# Nanobody mutations against a DNA-deoxyinosine glycosylase

Target, DNA-deoxyinosine glycosylase from Millionella massiliensis: MKILHSFDPVVTPASRILILGTMPGVASLRKQEYYGFPHNAFWRIIAALTDHDTVPDVYEERLEMIRCGGMALWDVCHSCRRVGSLDSNILDEVPNDIVGLLDSHPSIRTVVFNGTPAHRLFKRHIGLKTLEGREVLVMPSTSPANASWSYERKLAAWSVLKTRL

Starting nanobody, numbered sequentially: QVQLVESGGGLVQAGGSLRLSCAASGRTFKYYSMGWFRQAPGKERESVAAINSSGSRTHYADSVKGRFTISRDNSKNTVYLQMNSLKPEDTAVYYCAAGGSLGLGIEPRAHYWGQGTQVTVSS

Predicted structure:
């Protein structure tokens, strides 16, 4: 049983949208990259939202799409324990100080949950009242585990963000 | 942060041409969508043209389509607006803008704005 730690936030003073997952998956932790699993649709969607033709191969360039796109990245969990390799076996979640991040970045007026598990986890550990005055959106998970949603359906749902960038 | 500085404005007779330039600071220029906006006295600021980060996609307001051309040179951190067949109604302050998406075909959202350059088209 391992204690897992999520990444530092990616944020700028110009960020308008905070995107939250639950916790980095196994591939992401191994690479030390947000959404590091190749079949996760996240980076394809971000490139489309920001009018980029392709997803850059270099991770720092992918992060520049986030920063220049007016977005921020974090996860709801700061740390947790995982039993075995399954994400469904996560215990002892300790949340990140998301309220603190929002307080120090008042330009963030939209909070986006990448998948219903992230929204549920936030509600349970932090509480949705802390987001009062901000828009809250729950998006279909970009994970390939969300197999019932095609890339085109995921992109269509995420594309409501184009007016919030 | 990104700083944007426009140049190339001025007085020109109707039917003439001008080329506006916008120099951007910083190494992140190539990641931004860029656009030109204009504001005439007493009117709301309106989108004129937009170009994506690579330059592969552009958008133009109907009022300027066929007369104006937006382009960019990422090696020089510069975006251009070539304005041909100018009309008195093109008279405005022209602003360079940068954002994560300038909505090629929808109302764009810009994060950074230049100071503007005056274009005056006399009859």
């Amino acid at each position: 049983m391992k204690i897992l730690h999520s990444f530092d936030p990616v944020v700028t003073p110009a960020s308008r949208i905070l995107i939250l997952g639950t916790m980095p998956g196994v591939a992401s932790l191994r690479k030390q990259e947000y959404y590091g699993f190749p079949h996760n649709a996240f980076w394809r969607i971000i490139a489309a939202l920001t009018d980029h033709d392709t997803v850059p191969d270099v991770y720092e360039e992918r992060l520049e799409m986030i920063r220049c796109g007016g977005m921020a990245l974090w996860d709801v969990c700061h740390s947790c324990r995982r039993v075995g390799s399954l994400d469904s076996n996560i215990l002892d979640e300790v949340p990140n100080d998301i309220v603190g991040l929002l307080d120090s970045h008042p330009s963030i007026r939209t909070v986006v949950f990448n998948g219903t598990p992230a929204h549920r986890l936030f509600k349970r550990h932090i509480g949705l009242k802390t987001l009062e005055g901000r828009e809250v959106l729950v998006m279909p998970s970009t994970s390939p585990a969300n197999a019932s949603w095609s890339y085109e359906r995921k992109l269509a749902a995420w594309s409501v963000l184009k007016t919030r960038l | 942060q990104v700083q944007l500085v426009e140049s190339g404005g001025g007085l020109v007779q109707a039917g003439g041409s001008l080329r506006l330039s916008c120099a951007a600071s910083g190494r992140t220029f190539k990641y931004y969508s860029m656009g030109w906006f204009r504001q005439a006295p007493g009117k709301e600021r309106e989108s004129v043209a937009a170009i994506n980060s690579s330059g592969s996609r552009t958008h133009y307001a109907d009022s300027v389509k066929g007369r104006f051309t937006i382009s960019r040179d990422n090696s020089k951190n510069t975006v251009y607006l070539q304005m041909n067949s100018l009309k008195p109604e093109d008279t405005a302050v022209y602003y360079c803008a940068a954002g994560g998406s300038l909505g090629l075909g929808i109302e764009p959202r810009a994060h950074y704005w230049g100071q503007g350059t005056q274009v005056t088209v006399s009859s």

All structures and outcomes came from computational prediction rather than measurement.

## Step 1. Gly100 and Ser101

CDR3 took two mutations, glycine 100 to serine and serine 101 to arginine. Gly100 had grazed target Thr50, Cys68 and Gly69, while Ser101 hydrogen-bonded to target Asp51. Together they lowered predicted affinity relative to the starting design. The variant could not be placed reliably, perhaps because the larger side chains lacked room.

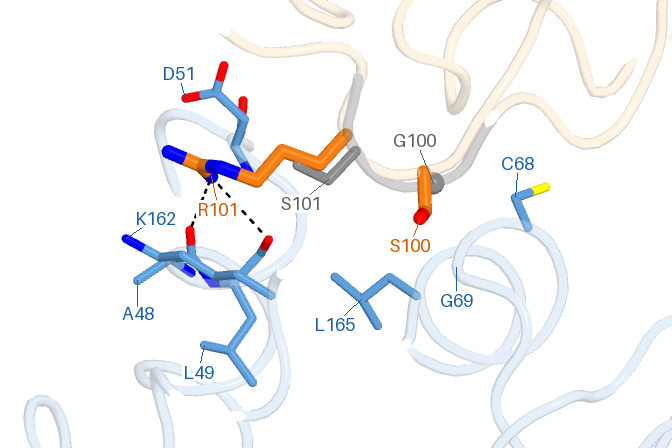
Ser100 and Arg101 near target Asp51 and Cys68, with old side chains gray, new ones orange and target residues blue. The close-ups each come from a single predicted structure, whose polar contacts are dashed; some don't hold up in repeat predictions, and the text doesn't count them.

## Step 2. His111

In CDR3, histidine 111 to alanine removed a ring that rested against target Arg16 and Gly69. This was predicted to hinder binding severely. No dependable pose emerged, suggesting that a methyl group could not replace the ring's packing.

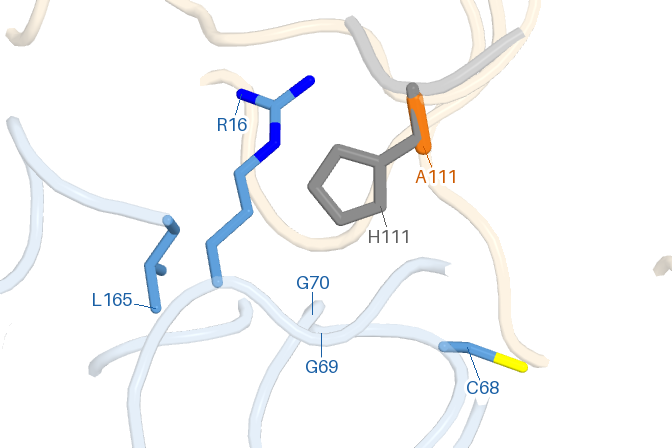
Ala111 overlaid on the earlier pose, near target Arg16 and Gly69.

## Step 3. Ser33 and Arg109

Serine 33 to arginine in CDR1 accompanied arginine 109 to tyrosine in CDR3. Ser33 had brushed target Thr50 and Asp51, and Arg109 lay against target Thr163. The variant was computed to be strongly affinity-reducing. Its placement was uncertain, and neither mutation could be blamed individually.

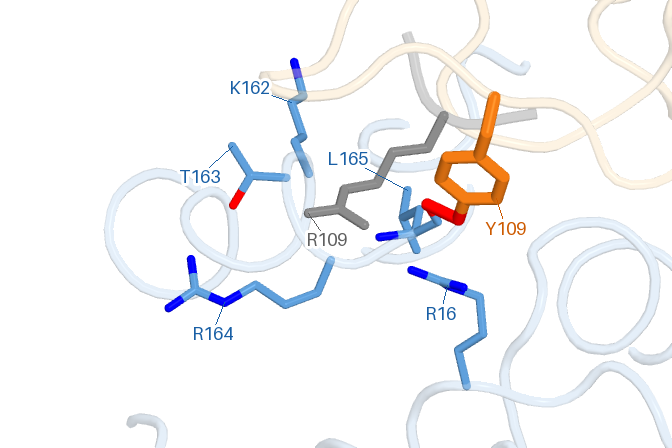
Tyr109 with target Arg16, Thr163 and Leu165.

## Step 4. Tyr31

In CDR1, tyrosine 31 to phenylalanine removed a hydroxyl. Tyr31 had packed against Glu61, Glu64 and Cys68 on a target helix, its backbone hydrogen-bonding to target His52. Predicted affinity improved, making this the running best. Phe31 kept those contacts, while binder Lys30 gained a salt bridge to target Glu61 and binder Arg109 a hydrogen bond to the backbone of target Leu165. The ring apparently sufficed, and losing the hydroxyl may have let the loop settle.

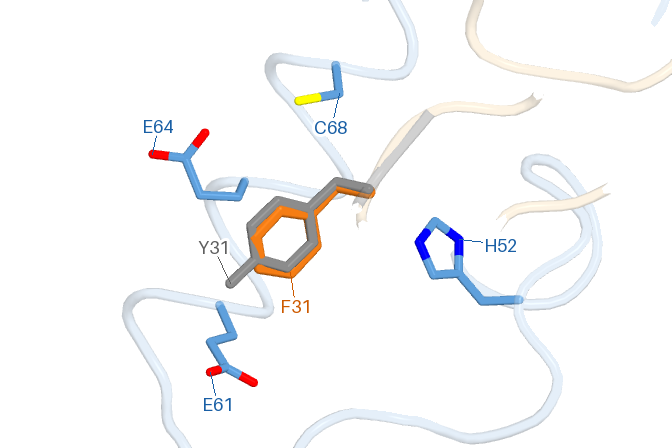
Phe31 with target His52, Glu61, Glu64 and Cys68.

## Step 5. Ser101 and Arg109

Serine 101 to methionine was paired with arginine 109 to leucine. Ser101 had bonded to target Asp51; Arg109 contacted target Thr163, Arg164 and Leu165, close to the like charge of target Arg16. The pair greatly hindered modelled binding. Without a trustworthy pose, the lost serine hydroxyl was only a possible cause.

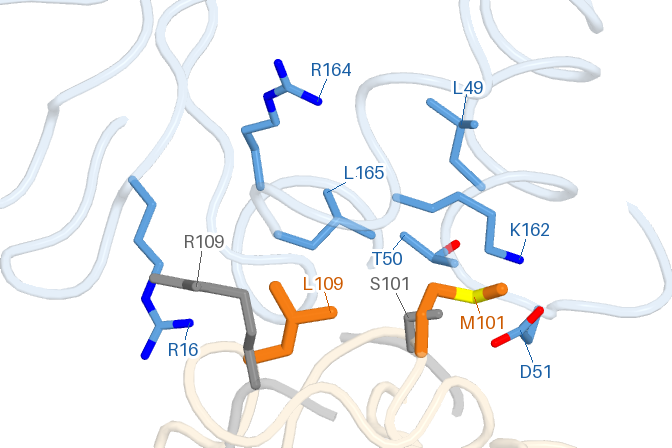
Met101 and Leu109 overlaid on the earlier pose, near target Arg16, Asp51 and Leu165.

## Step 6. Ser53 and Arg109

Arginine 109 to leucine returned, now with serine 53 to proline in CDR2, where the serine touched target His52. The variant was predicted to enhance affinity and became the running best. Pro53 packed against target Asp51 and His52, Leu109 only skimmed target Leu165, and binder Phe31 lost its backbone hydrogen bond. Proline may have stiffened the loop, or leucine relieved repulsion from target Arg16; their effects were not separated.

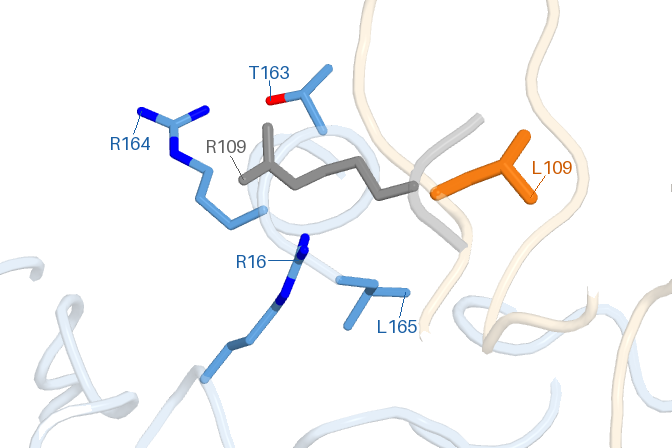
Leu109 with target Arg16, Thr163 and Leu165.

## Step 7. Ser54 and Gly99

Serine 54 to histidine in CDR2 came with glycine 99 to serine in CDR3. Ser54 had hydrogen-bonded to target Asp53, and Gly99 grazed target Cys68. Computed affinity rose, and both were carried forward. His54 packed against target His52 and Asp53 and bonded to the latter's backbone, while Ser99 had no stable contact. Binder Leu104 gained packing against target Lys162, and binder His111 a hydrogen bond to target Arg16. The new ring offered a plausible explanation, but was not tested alone.

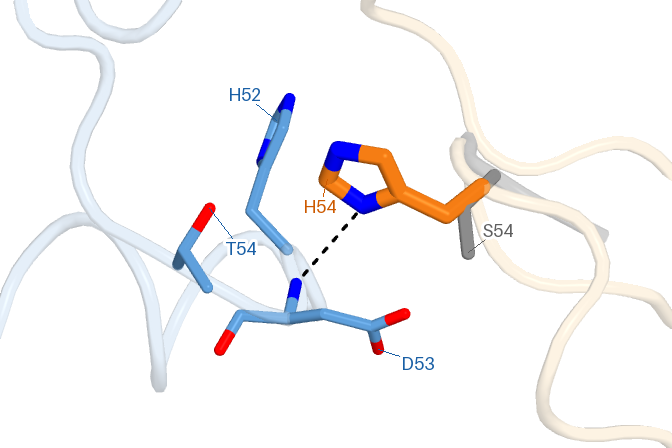
His54 with target His52, Asp53 and Thr54.

## Step 8. Tyr32 and Ser101

Tyrosine 32 to arginine in CDR1 was combined with serine 101 to methionine. Tyr32 had leaned on target Cys68; Ser101 hydrogen-bonded to target Asp51 and the Leu49 backbone and touched Leu165. Binding was predicted to suffer badly. Arg32 still reached Cys68, but Met101 made only glancing contacts, and binder Arg57 and Leu102 lost contacts with Asp51. The network around that aspartate was probably disturbed.

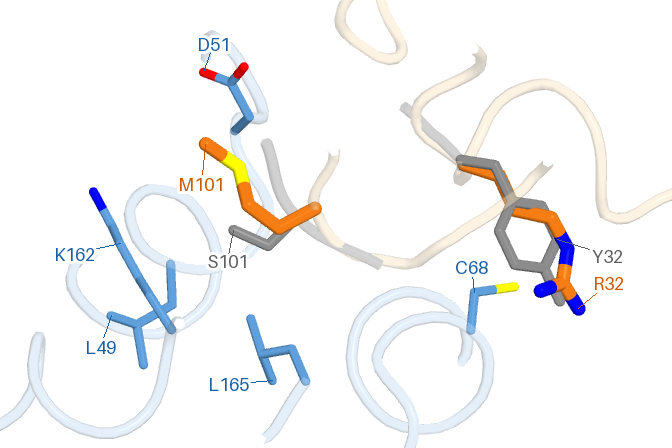
Arg32 and Met101 with target Leu49, Asp51 and Cys68.

## Step 9. Arg57

In CDR2, arginine 57 to tyrosine replaced a residue salt-bridged to target Asp51 and Asp53. The change was sharply affinity-reducing in the prediction. No convincing pose remained, probably because a neutral ring could not complement this acidic loop.

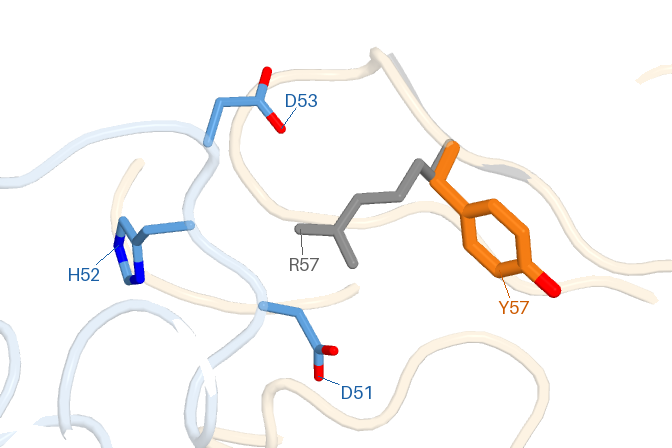
Tyr57 overlaid on the earlier pose, near target Asp51, His52 and Asp53.

## Step 10. Ser101 and Ala110

Serine 101 to methionine again removed the hydroxyl beside target Leu49 and Asp51, this time alongside alanine 110 to valine, at a CDR3 position without lasting contacts. Predicted affinity fell steeply. The complex was too uncertain to interpret, although the recurring methionine was the likelier cause.

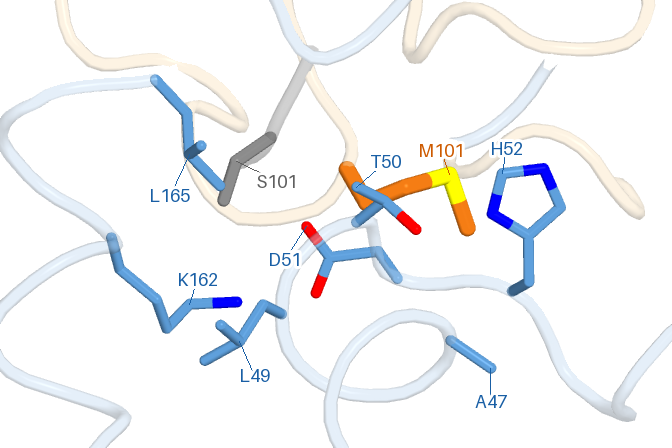
Met101 overlaid on the earlier pose, near target Leu49 and Asp51.

## Step 11. Thr28, Phe31 and Arg57

The mutations were threonine 28 to arginine, phenylalanine 31 to threonine and arginine 57 to lysine. Thr28 and Phe31 had packed against the target helix bearing Cys68, while Arg57 held the acidic loop. The set was expected to hinder binding greatly. It yielded no reliable pose; lost aromatic packing, crowding at position 28 or lysine's more limited hydrogen bonding could each have contributed.

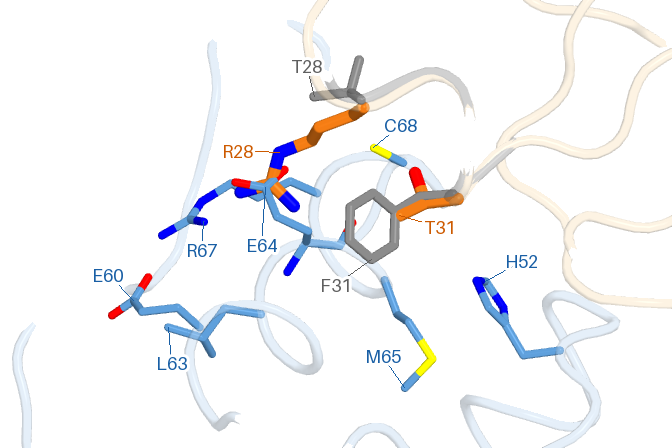
Arg28 and Thr31 overlaid on the earlier pose, near target Glu64 and Cys68.

## Step 12. Ile106

Isoleucine 106 to serine altered a CDR3 residue with no persistent target contact. It was roughly affinity-neutral in the prediction and was not kept. Ser106 also stayed uninvolved. The backbones of binder Leu109 and Ala110 gained hydrogen bonds to target Arg16, possibly offsetting contacts lost by binder Ser101 and Leu104, including the bond to target Asp51.

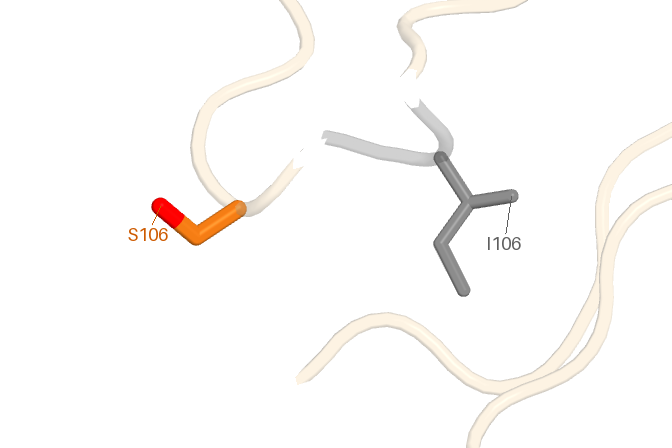
Ser106, with the old binder overlaid on the new pose.

## Step 13. Tyr32, Gly103 and Leu104

Tyrosine 32 to glycine came with glycine 103 to leucine and leucine 104 to histidine. Tyr32 had contacted target Cys68, Gly103 brushed target Asp51 and Lys162, and Leu104 packed against target Lys162 and Thr163. Modelled affinity was heavily compromised. Gly32 scarcely reached Cys68, neither new CDR3 residue held a contact, and binder Asn52 and Ser101 lost contacts with Asp51. Reduced packing in both loops was a likely reason.

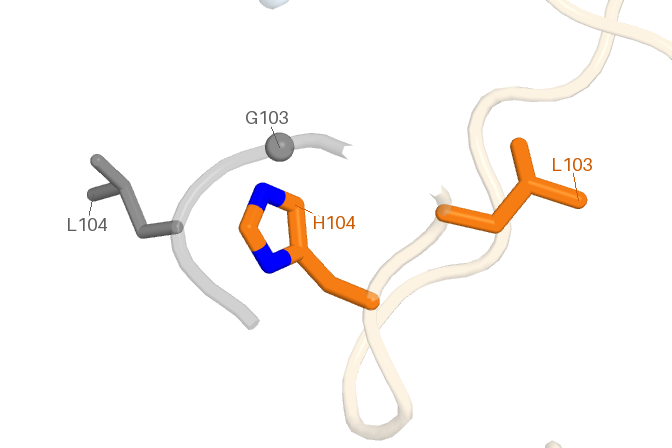
Leu103 and His104, with the old binder overlaid on the new pose.

## Step 14. Ser101

Serine 101 to methionine was tried alone, replacing the hydrogen-bond partner of target Leu49 and Asp51. It was predicted to hinder binding severely. Met101 packed against target Leu49, Met71 and Leu165, but the serine's hydrogen bonds vanished, and binder Leu102, Leu104 and His111 lost contacts. Hydrophobic bulk seemed a poor substitute for a small polar group, which could also explain the earlier methionine variants.

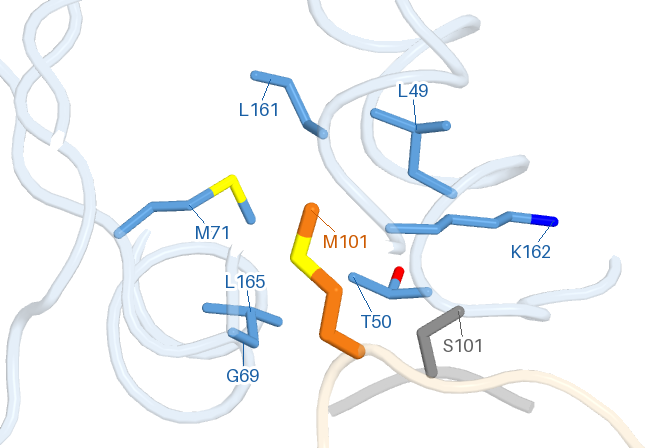
Met101 with target Leu49, Met71 and Leu165.

## Step 15. Ser99, Ile106 and Ala110

Serine 99 to glycine, a reversion, joined isoleucine 106 to serine and alanine 110 to valine. None of the outgoing residues had steadily contacted the target. The variant was computed to be affinity-enhancing and was kept. Gly99 grazed target Cys68, and the backbones of binder Pro108 and Val110 hydrogen-bonded to target Arg16, although binder Ser101 lost its packing against target Leu165 and binder Leu102 let go of target Asp51. CDR3 may have shifted toward Arg16, but no single mutation could be credited.

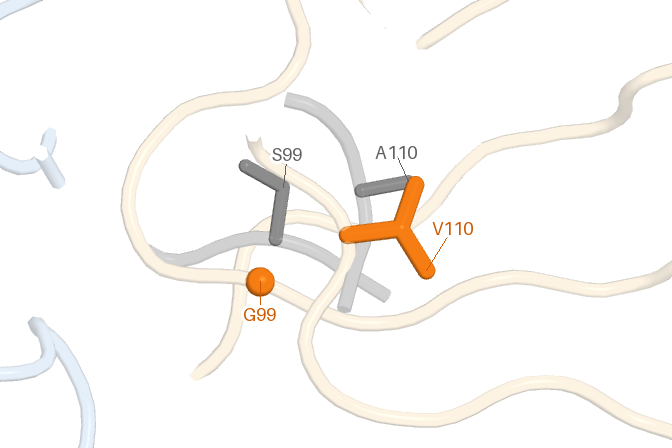
Val110 and Gly99, with no target residue near enough to draw.

## What the predictions favored

The best design came from step 15, with predicted binding far better than at the start: QVQLVESGGGLVQAGGSLRLSCAASGRTFKFYSMGWFRQAPGKERESVAAINPHGSRTHYADSVKGRFTISRDNSKNTVYLQMNSLKPEDTAVYYCAAGGSLGLGSEPLVHYWGQGTQVTVSS

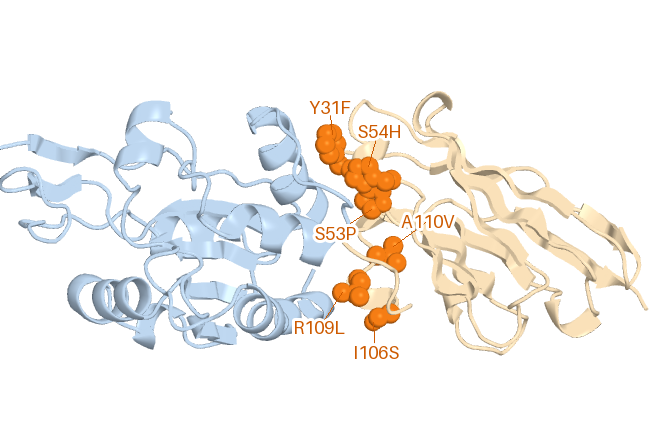
The final complex, with the target pale blue, the binder pale orange and side chains differing from the start as orange spheres.

The retained substitutions were Phe31, Pro53, His54, Ser106, Leu109 and Val110, of which only Phe31 showed a predicted gain on its own.

At the target's acidic loop, Asp51 to Asp53, the predictions favored a binder with positive Arg57, hydrogen bonds from Asn52, Ser56 and a small polar Ser101, and packing from Pro53 and His54. Along the target helix from Glu61 to Cys68, they favored aromatic rings at binder positions 31 and 32, supported by Thr28 and a Lys30 salt bridge. Near target Arg16 and the target's C terminus, they favored binder leucines at 104 and 109, the His111 ring, and backbone hydrogen bonds from positions 108 and 110.

The clearest changes to avoid, each strongly disfavored alone, were methionine at binder position 101, tyrosine at 57 and alanine at 111. Combinations that removed the aromatic ring at 31 or 32 also fared badly in the predictions, though other mutations may have shared the blame.